# Editing a minibinder against an excisionase-family DNA binding domain from Oscillospiraceae

Target sequence: MKFKPNDYFLKQYPDLLNTKEVGEILRISTKTVCKMIHEGEIKAFSVARKTLVPKVYLLQYIYGKDAPKIDDLVKIYGGEK

Starting binder: SNEGELLSEDELEEQILEAIDQVMRLLDKNKPEEAFEYMRKKFKELYKNASPEYYKLLEEARKVGKFLIIMHILRKKAEQ

This is the structural model for those sequences.
């Protein structure tokens, strides 16, 4: 079975998360989320003084090797033009 | 404006954030094809106006934008 984002337990959250939302999902403080991002444990996209967490990066943290990779999703769903 | 002049890091990052926001607005209107086309045009312009030292940032931003569109498509498929 292929990964089905939003079908299981992150359905109520948007595809691009802020650090507060990540903390709510993981049940940890926003401060801890920021520390984990700074240390590279959770991937994030920092731009214009904002820290944005694509849901797929959070899923990669949660599921590790079983999580979908963005490049694979692009090949399957985004490259068929 | 001044052709050939490159964006500062701050200007580039603000334009990246605006591009991501525009993708999300298009997806809120359920227009993933337009979001893909917007991404293509916008990032072609950003690469033209960015110093090569920011190309890795632009590639990551492009992946984030494409991910948002793909997740939208997958969500809509799952809702059927």
């Amino acid at each position: 079975m292929k990964f089905k984002p939003n079908d299981y337990f992150l359905k109520q959250y948007p595809d691009l998360l802020n650090t507060k939302e990540v903390g709510e999902i993981l049940r940890i403080s926003t401060k801890t989320v920021c520390k984990m991002i700074h240390e590279g444990e959770i991937k994030a996209f920092s731009v214009a003084r904002k820290t944005l967490v694509p849901k797929v990066y959070l899923l990669q943290y949660i599921y590790g090797k079983d999580a979908p990779k963005i490049d694979d999703l692009v090949k399957i769903y985004g490259g068929e033009k | 404006s001044n052709e050939g002049e490159l964006l500062s890091e701050d200007e580039l990052e603000e334009q990246i954030l605006e591009a991501i926001d525009q993708v999300m607005r298009l997806l809120d209107k359920n227009k993933p094809e337009e979001a893909f086309e917007y991404m293509r045009k916008k990032f072609k312009e950003l690469y033209k106006n960015a110093s090569p030292e920011y190309y890795k940032l632009l590639e990551e931003a492009r992946k984030v934008g494409k991910f948002l569109i793909i997740m939208h498509i997958l969500r809509k498929k799952a809702e059927q």

All structures and outcomes here are computed, and none has been confirmed by experiment.

## Round 1: I16V and H72R

Together, I16V and H72R are predicted to diminish binding, so the starting binder remains the reference, the best design so far. In binder helix 1, V16 still rests against target F45 and V47, while in helix 3, R72 turns a glancing contact with target D15 into a salt bridge. The smaller valine may fill its space less well, though either edit could be responsible.

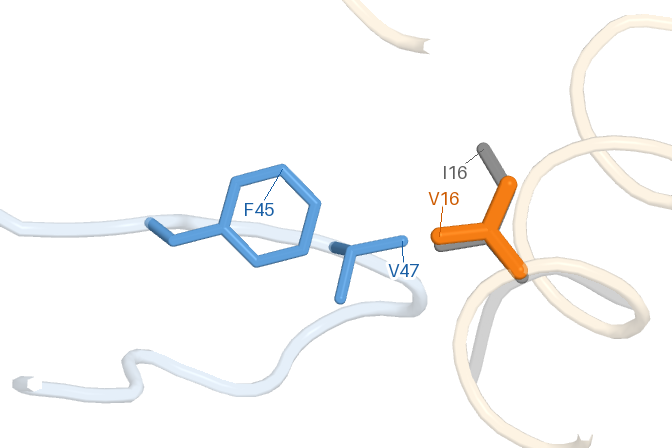
I16V beside target F45 and V47, with the old side chain gray, the new one orange and target residues blue. Each close-up shows one of several predicted models, with close polar atoms joined by dashes; the text goes by what most predictions agree on, which may be fewer bonds.

## Round 2: I73R

I73R is predicted to improve binding and joins the reference. Neither isoleucine nor arginine holds a steady target contact from this helix 3 position in these models, which leaves the gain unexplained.

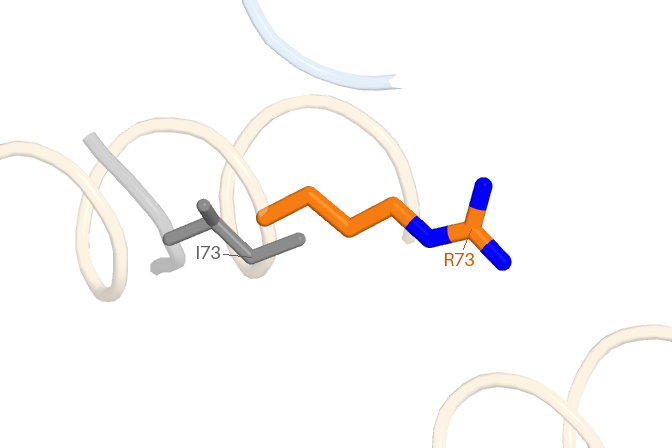
I73R, with no target residue near enough to draw.

## Round 3: E37A

The helix 2 edit E37A is predicted to boost binding and is kept. Neither side chain engages the target steadily, but nearby, binder F36 now lies against target E80 and binder R40 forms a salt bridge with it. Removing a negative charge may make this helix more welcoming to the acidic E80.

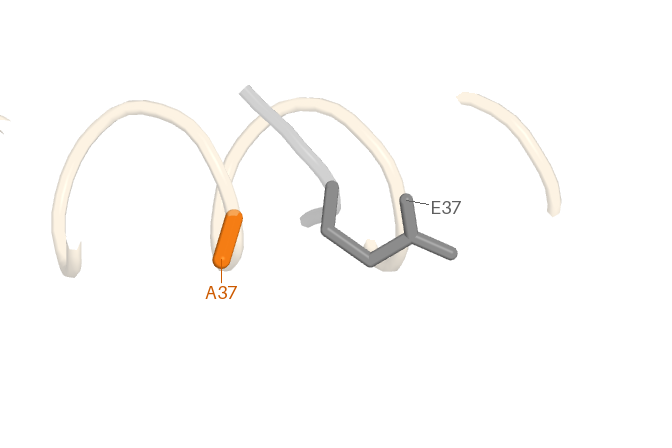
E37A, with no target residue within drawing range.

## Round 4: I20W and F36Q

Combining I20W and F36Q is predicted to impair binding severely, and both are dropped. In helix 1, tryptophan reaches target L16, V47 and L52 as well as F45, but binder I16 loses F45 and V47, suggesting that the bulky ring crowds it out. In helix 2, Q36 gives up phenylalanine's packing on target G79 and E80, and binder R40 loses its salt bridge.

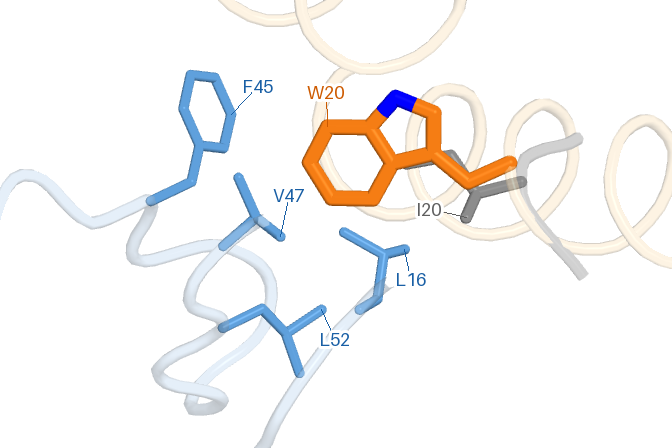
I20W among target L16, F45, V47 and L52.

## Round 5: R40K and R73K

R40K with R73K is predicted to diminish binding, so both arginines stay. K40 fails to hold the salt bridge to target E80. In the current reference, binder R73 lies against target Y77 and hydrogen bonds to the backbone of Y77, G79 and E80, whereas K73 only grazes E80. Lysine keeps the charge but may be unable to reproduce that spread of bonds.

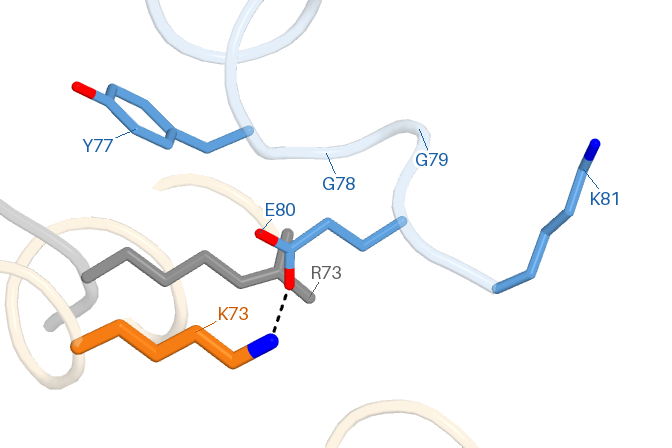
R73K beside target Y77 through K81.

## Round 6: L57M and L74D

The helix 3 pair L57M and L74D is predicted to impair binding sharply and is discarded. M57 slips off target F45, and D74 all but loses leucine's contact with target Y77. A short, charged side chain probably suits that aromatic surface poorly, although either loss could matter.

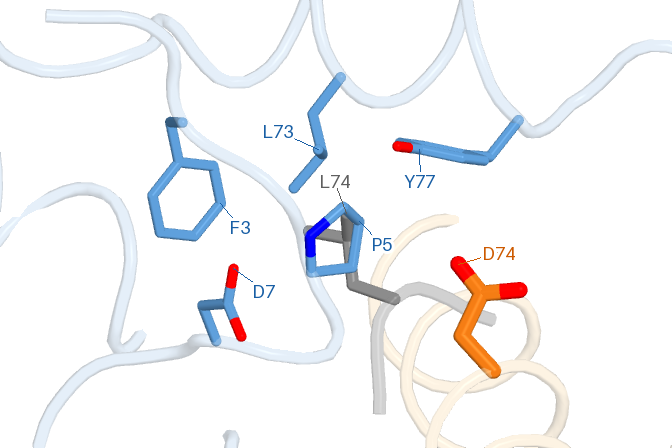
L74D near target F3, L73 and Y77.

## Round 7: I16M

On its own, I16M is predicted to diminish binding greatly, so isoleucine stays. It sits against both target F45 and V47, while methionine merely brushes F45. Both side chains are hydrophobic, which suggests that isoleucine's compact, branched shape matters here.

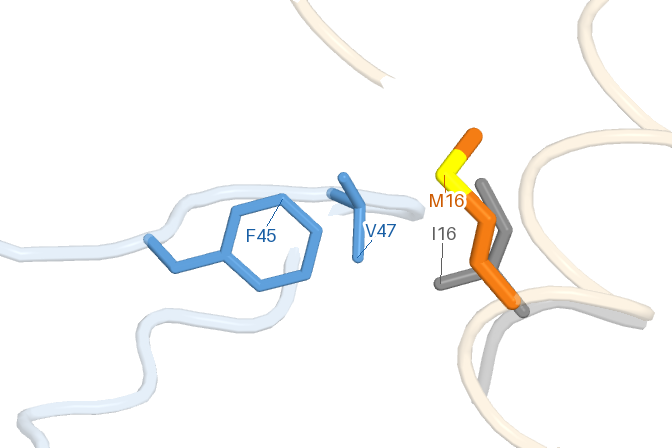
I16M beside target F45 and V47.

## Round 8: F36M and L74M

F36M and L74M are jointly predicted to boost binding, and both enter the reference. M36 keeps contact with target E80 but lets go of G79. M74 retains target Y77 and adds F9 and L73. Its longer, flexible chain plausibly fits this hydrophobic cluster, though the credit cannot be divided between the edits.

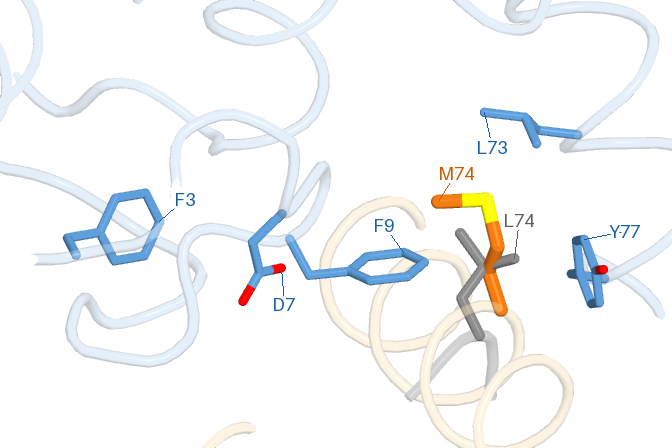
L74M near target F9, L73 and Y77.

## Round 9: I70Y

I70Y, in helix 3, is predicted to impair binding heavily and is set aside. Isoleucine nestles among target L73, V74, Y77 and G78, but tyrosine keeps only L73 and Y77, and binder R40 loses its salt bridge. A flat, bulky ring seems a poor match for this site.

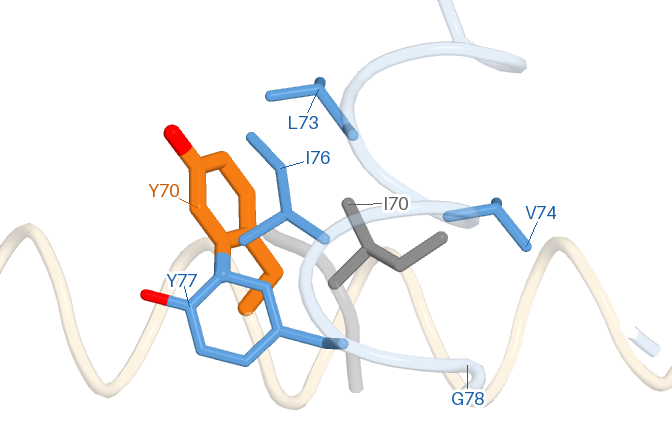
I70Y beside target L73, V74, Y77 and G78.

## Round 10: V64A

V64A is predicted to leave binding about the same, and the reference keeps valine. From helix 3, valine touches target L16, F45 and P54, while alanine reaches only F45. Binder I20 also gains F45, which may offset some of the lost packing.

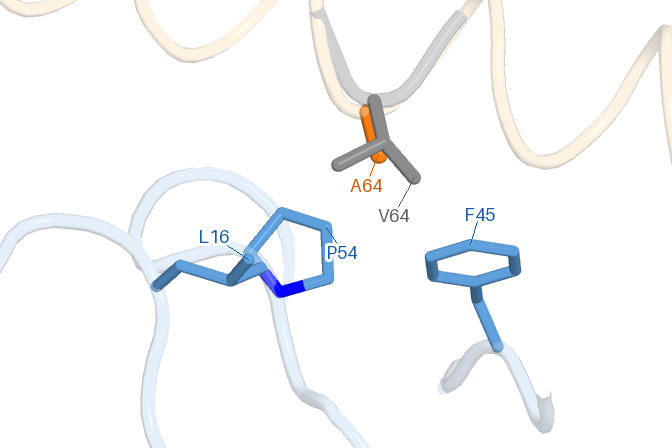
V64A facing target L16, F45 and P54.

## Round 11: F67L

Predicted binding hardly changes with F67L, which is not adopted. Leucine in this helix 3 position holds target V56 and Y57 but gives up P54 and I70. A smaller hydrophobic side chain apparently suffices.

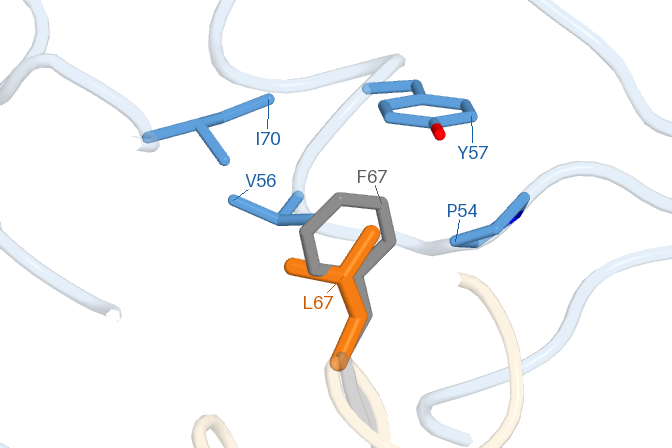
F67L beside target P54, V56, Y57 and I70.

## Round 12: E33A

E33A is predicted to make little difference to binding, so glutamate remains. Both side chains only skim target E80 and K81 from helix 2, so there is probably little to lose.

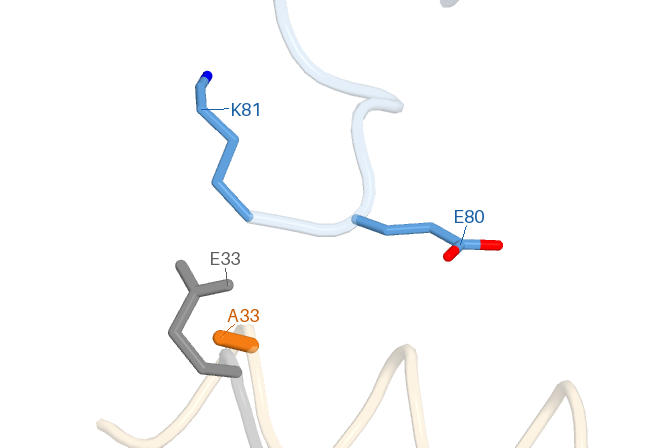
E33A near target E80 and K81.

## Round 13: E13D and I70H

Pairing E13D with I70H is predicted to diminish binding steeply, and neither is kept. In helix 1, D13 stays against target V47 and A48 but loses the hydrogen bond to the A48 backbone. H70 retains only target Y77. The resemblance to I70Y makes the ring the likelier culprit.

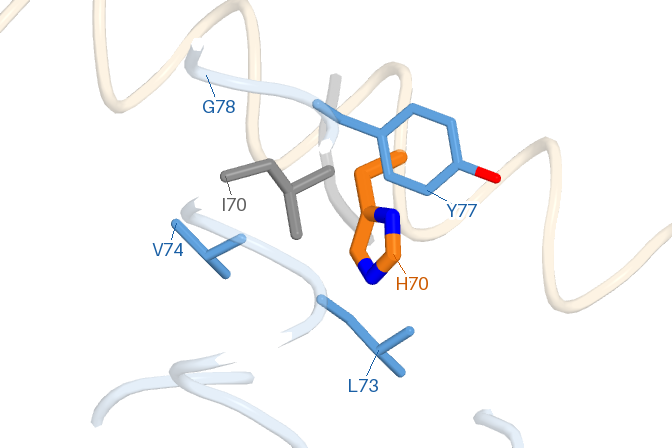
I70H beside target L73, V74, Y77 and G78.

## Round 14: E60P and V64Q

E60P and V64Q together are predicted to impair binding markedly, leaving the reference unchanged. Both still touch target F45, but Q64 loses target L16, and binder I16 and L57 come away from F45. Proline may distort helix 3, and glutamine brings a polar group to a hydrophobic patch. Either could contribute.

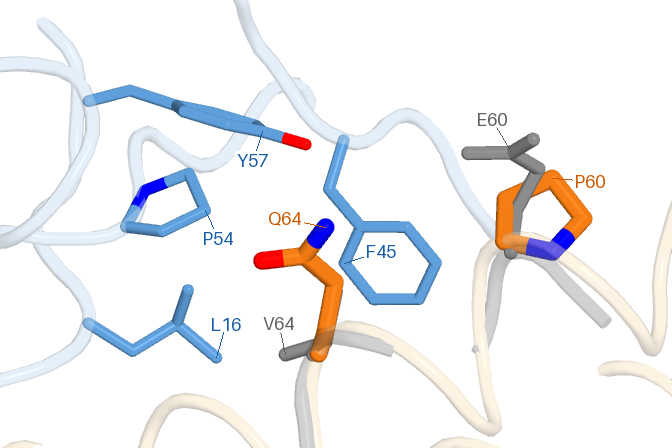
V64Q and E60P near target L16, F45, P54 and Y57.

## Round 15: A78M

With A78M, predicted binding holds roughly steady, and alanine stays. Near the end of helix 3, methionine trades contact with target F9 for P5, apparently an even exchange.

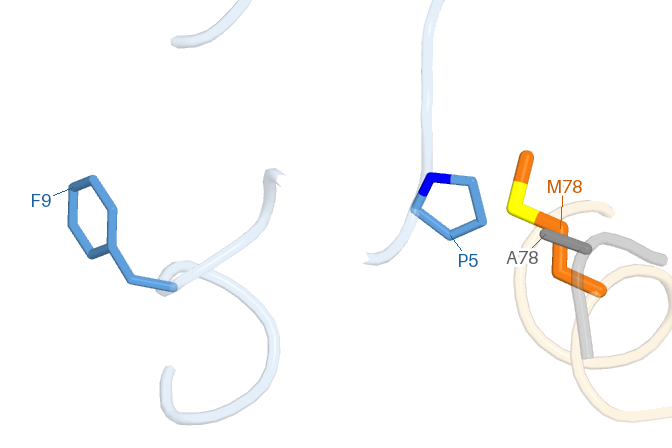
A78M near target P5 and F9.

## Round 16: I16A and R73K

I16A plus R73K is predicted to diminish binding drastically and is rejected. The variant cannot be placed reliably on the target, so its contacts are unknown. Alanine presumably lacks isoleucine's reach to target F45 and V47, and lysine may forfeit arginine's bonds to the target backbone.

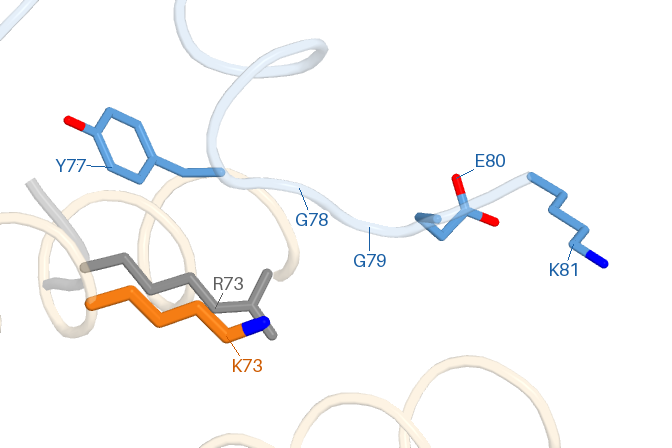
R73K with target Y77 through K81.

## Round 17: E60D and A61K

The combination of E60D and A61K is predicted to impair binding profoundly and goes no further. Again, no dependable arrangement of the complex emerges. Both original helix 3 residues lie against target F45, where a long, charged lysine may not fit in alanine's place. Aspartate also favors helices less than glutamate does.

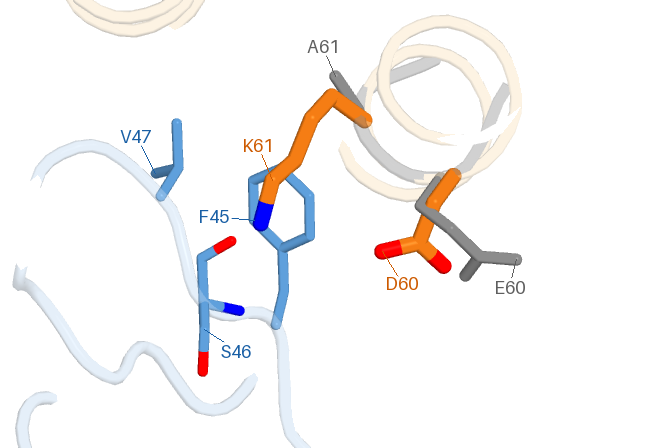
A61K and E60D laid onto the reference pose, beside target F45, S46 and V47.

## Round 18: E13D and R40K

E13D with R40K is predicted to improve binding, and both are adopted. This time D13 keeps its packing on target V47 and A48 along with the backbone hydrogen bond, and K40 keeps the salt bridge to target E80. These preserved contacts do not explain the gain. They do suggest that the partner edits, I70H and R73K, drove the losses in rounds 13 and 5.

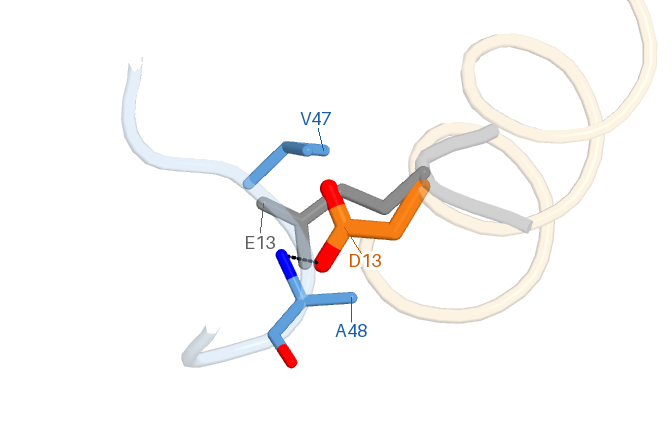
E13D beside target V47 and A48.

## The final design

The best design carries E13D, F36M, E37A, R40K, I73R and L74M. Its modelled interface is confident, and it is predicted to bind far better than the starting binder.

Final binder: SNEGELLSEDELDEQILEAIDQVMRLLDKNKPEEAMAYMKKKFKELYKNASPEYYKLLEEARKVGKFLIIMHRMRKKAEQ

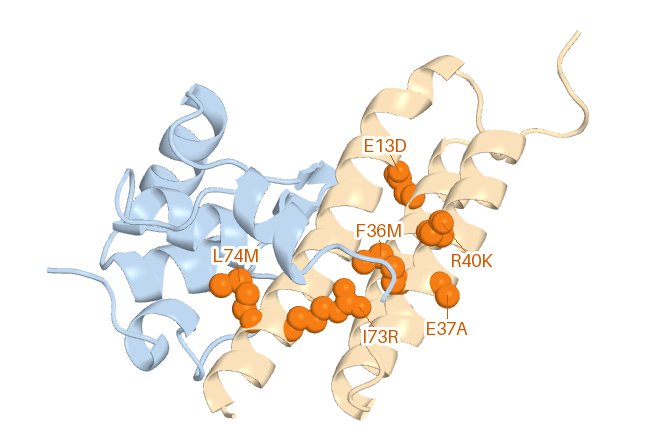
The final complex, with the target pale blue, the binder pale orange and side chains that differ from the start as orange spheres.

## What this target wants from a binder

The predictions favor close packing on two hydrophobic areas. Around target F45 and V47, they favor isoleucine at binder position 16, supported by L57, E60, A61 and a small nonpolar residue at 64. Around target F9, L73, V74 and Y77, they favor isoleucine at binder 70 and methionine at 74, the latter gained alongside M36. Between these areas, binder 67 accepts phenylalanine or leucine.

Polar contacts frame this packing. The models favor an acidic residue at binder 13 that bonds to the target A48 backbone, arginine at 73 for the backbone of target Y77 and G79, and a positive charge at 40 for target E80, with alanine rather than glutamate nearby at 37. Binder R75 pairs with target D15, though it was never varied.

The predictions argue most directly against methionine at binder 16 and tyrosine at 70. Paired edits also counsel against shrinking 16 or placing tryptophan at 20, proline at 60, lysine at 61 or 73, histidine at 70 or aspartate at 74.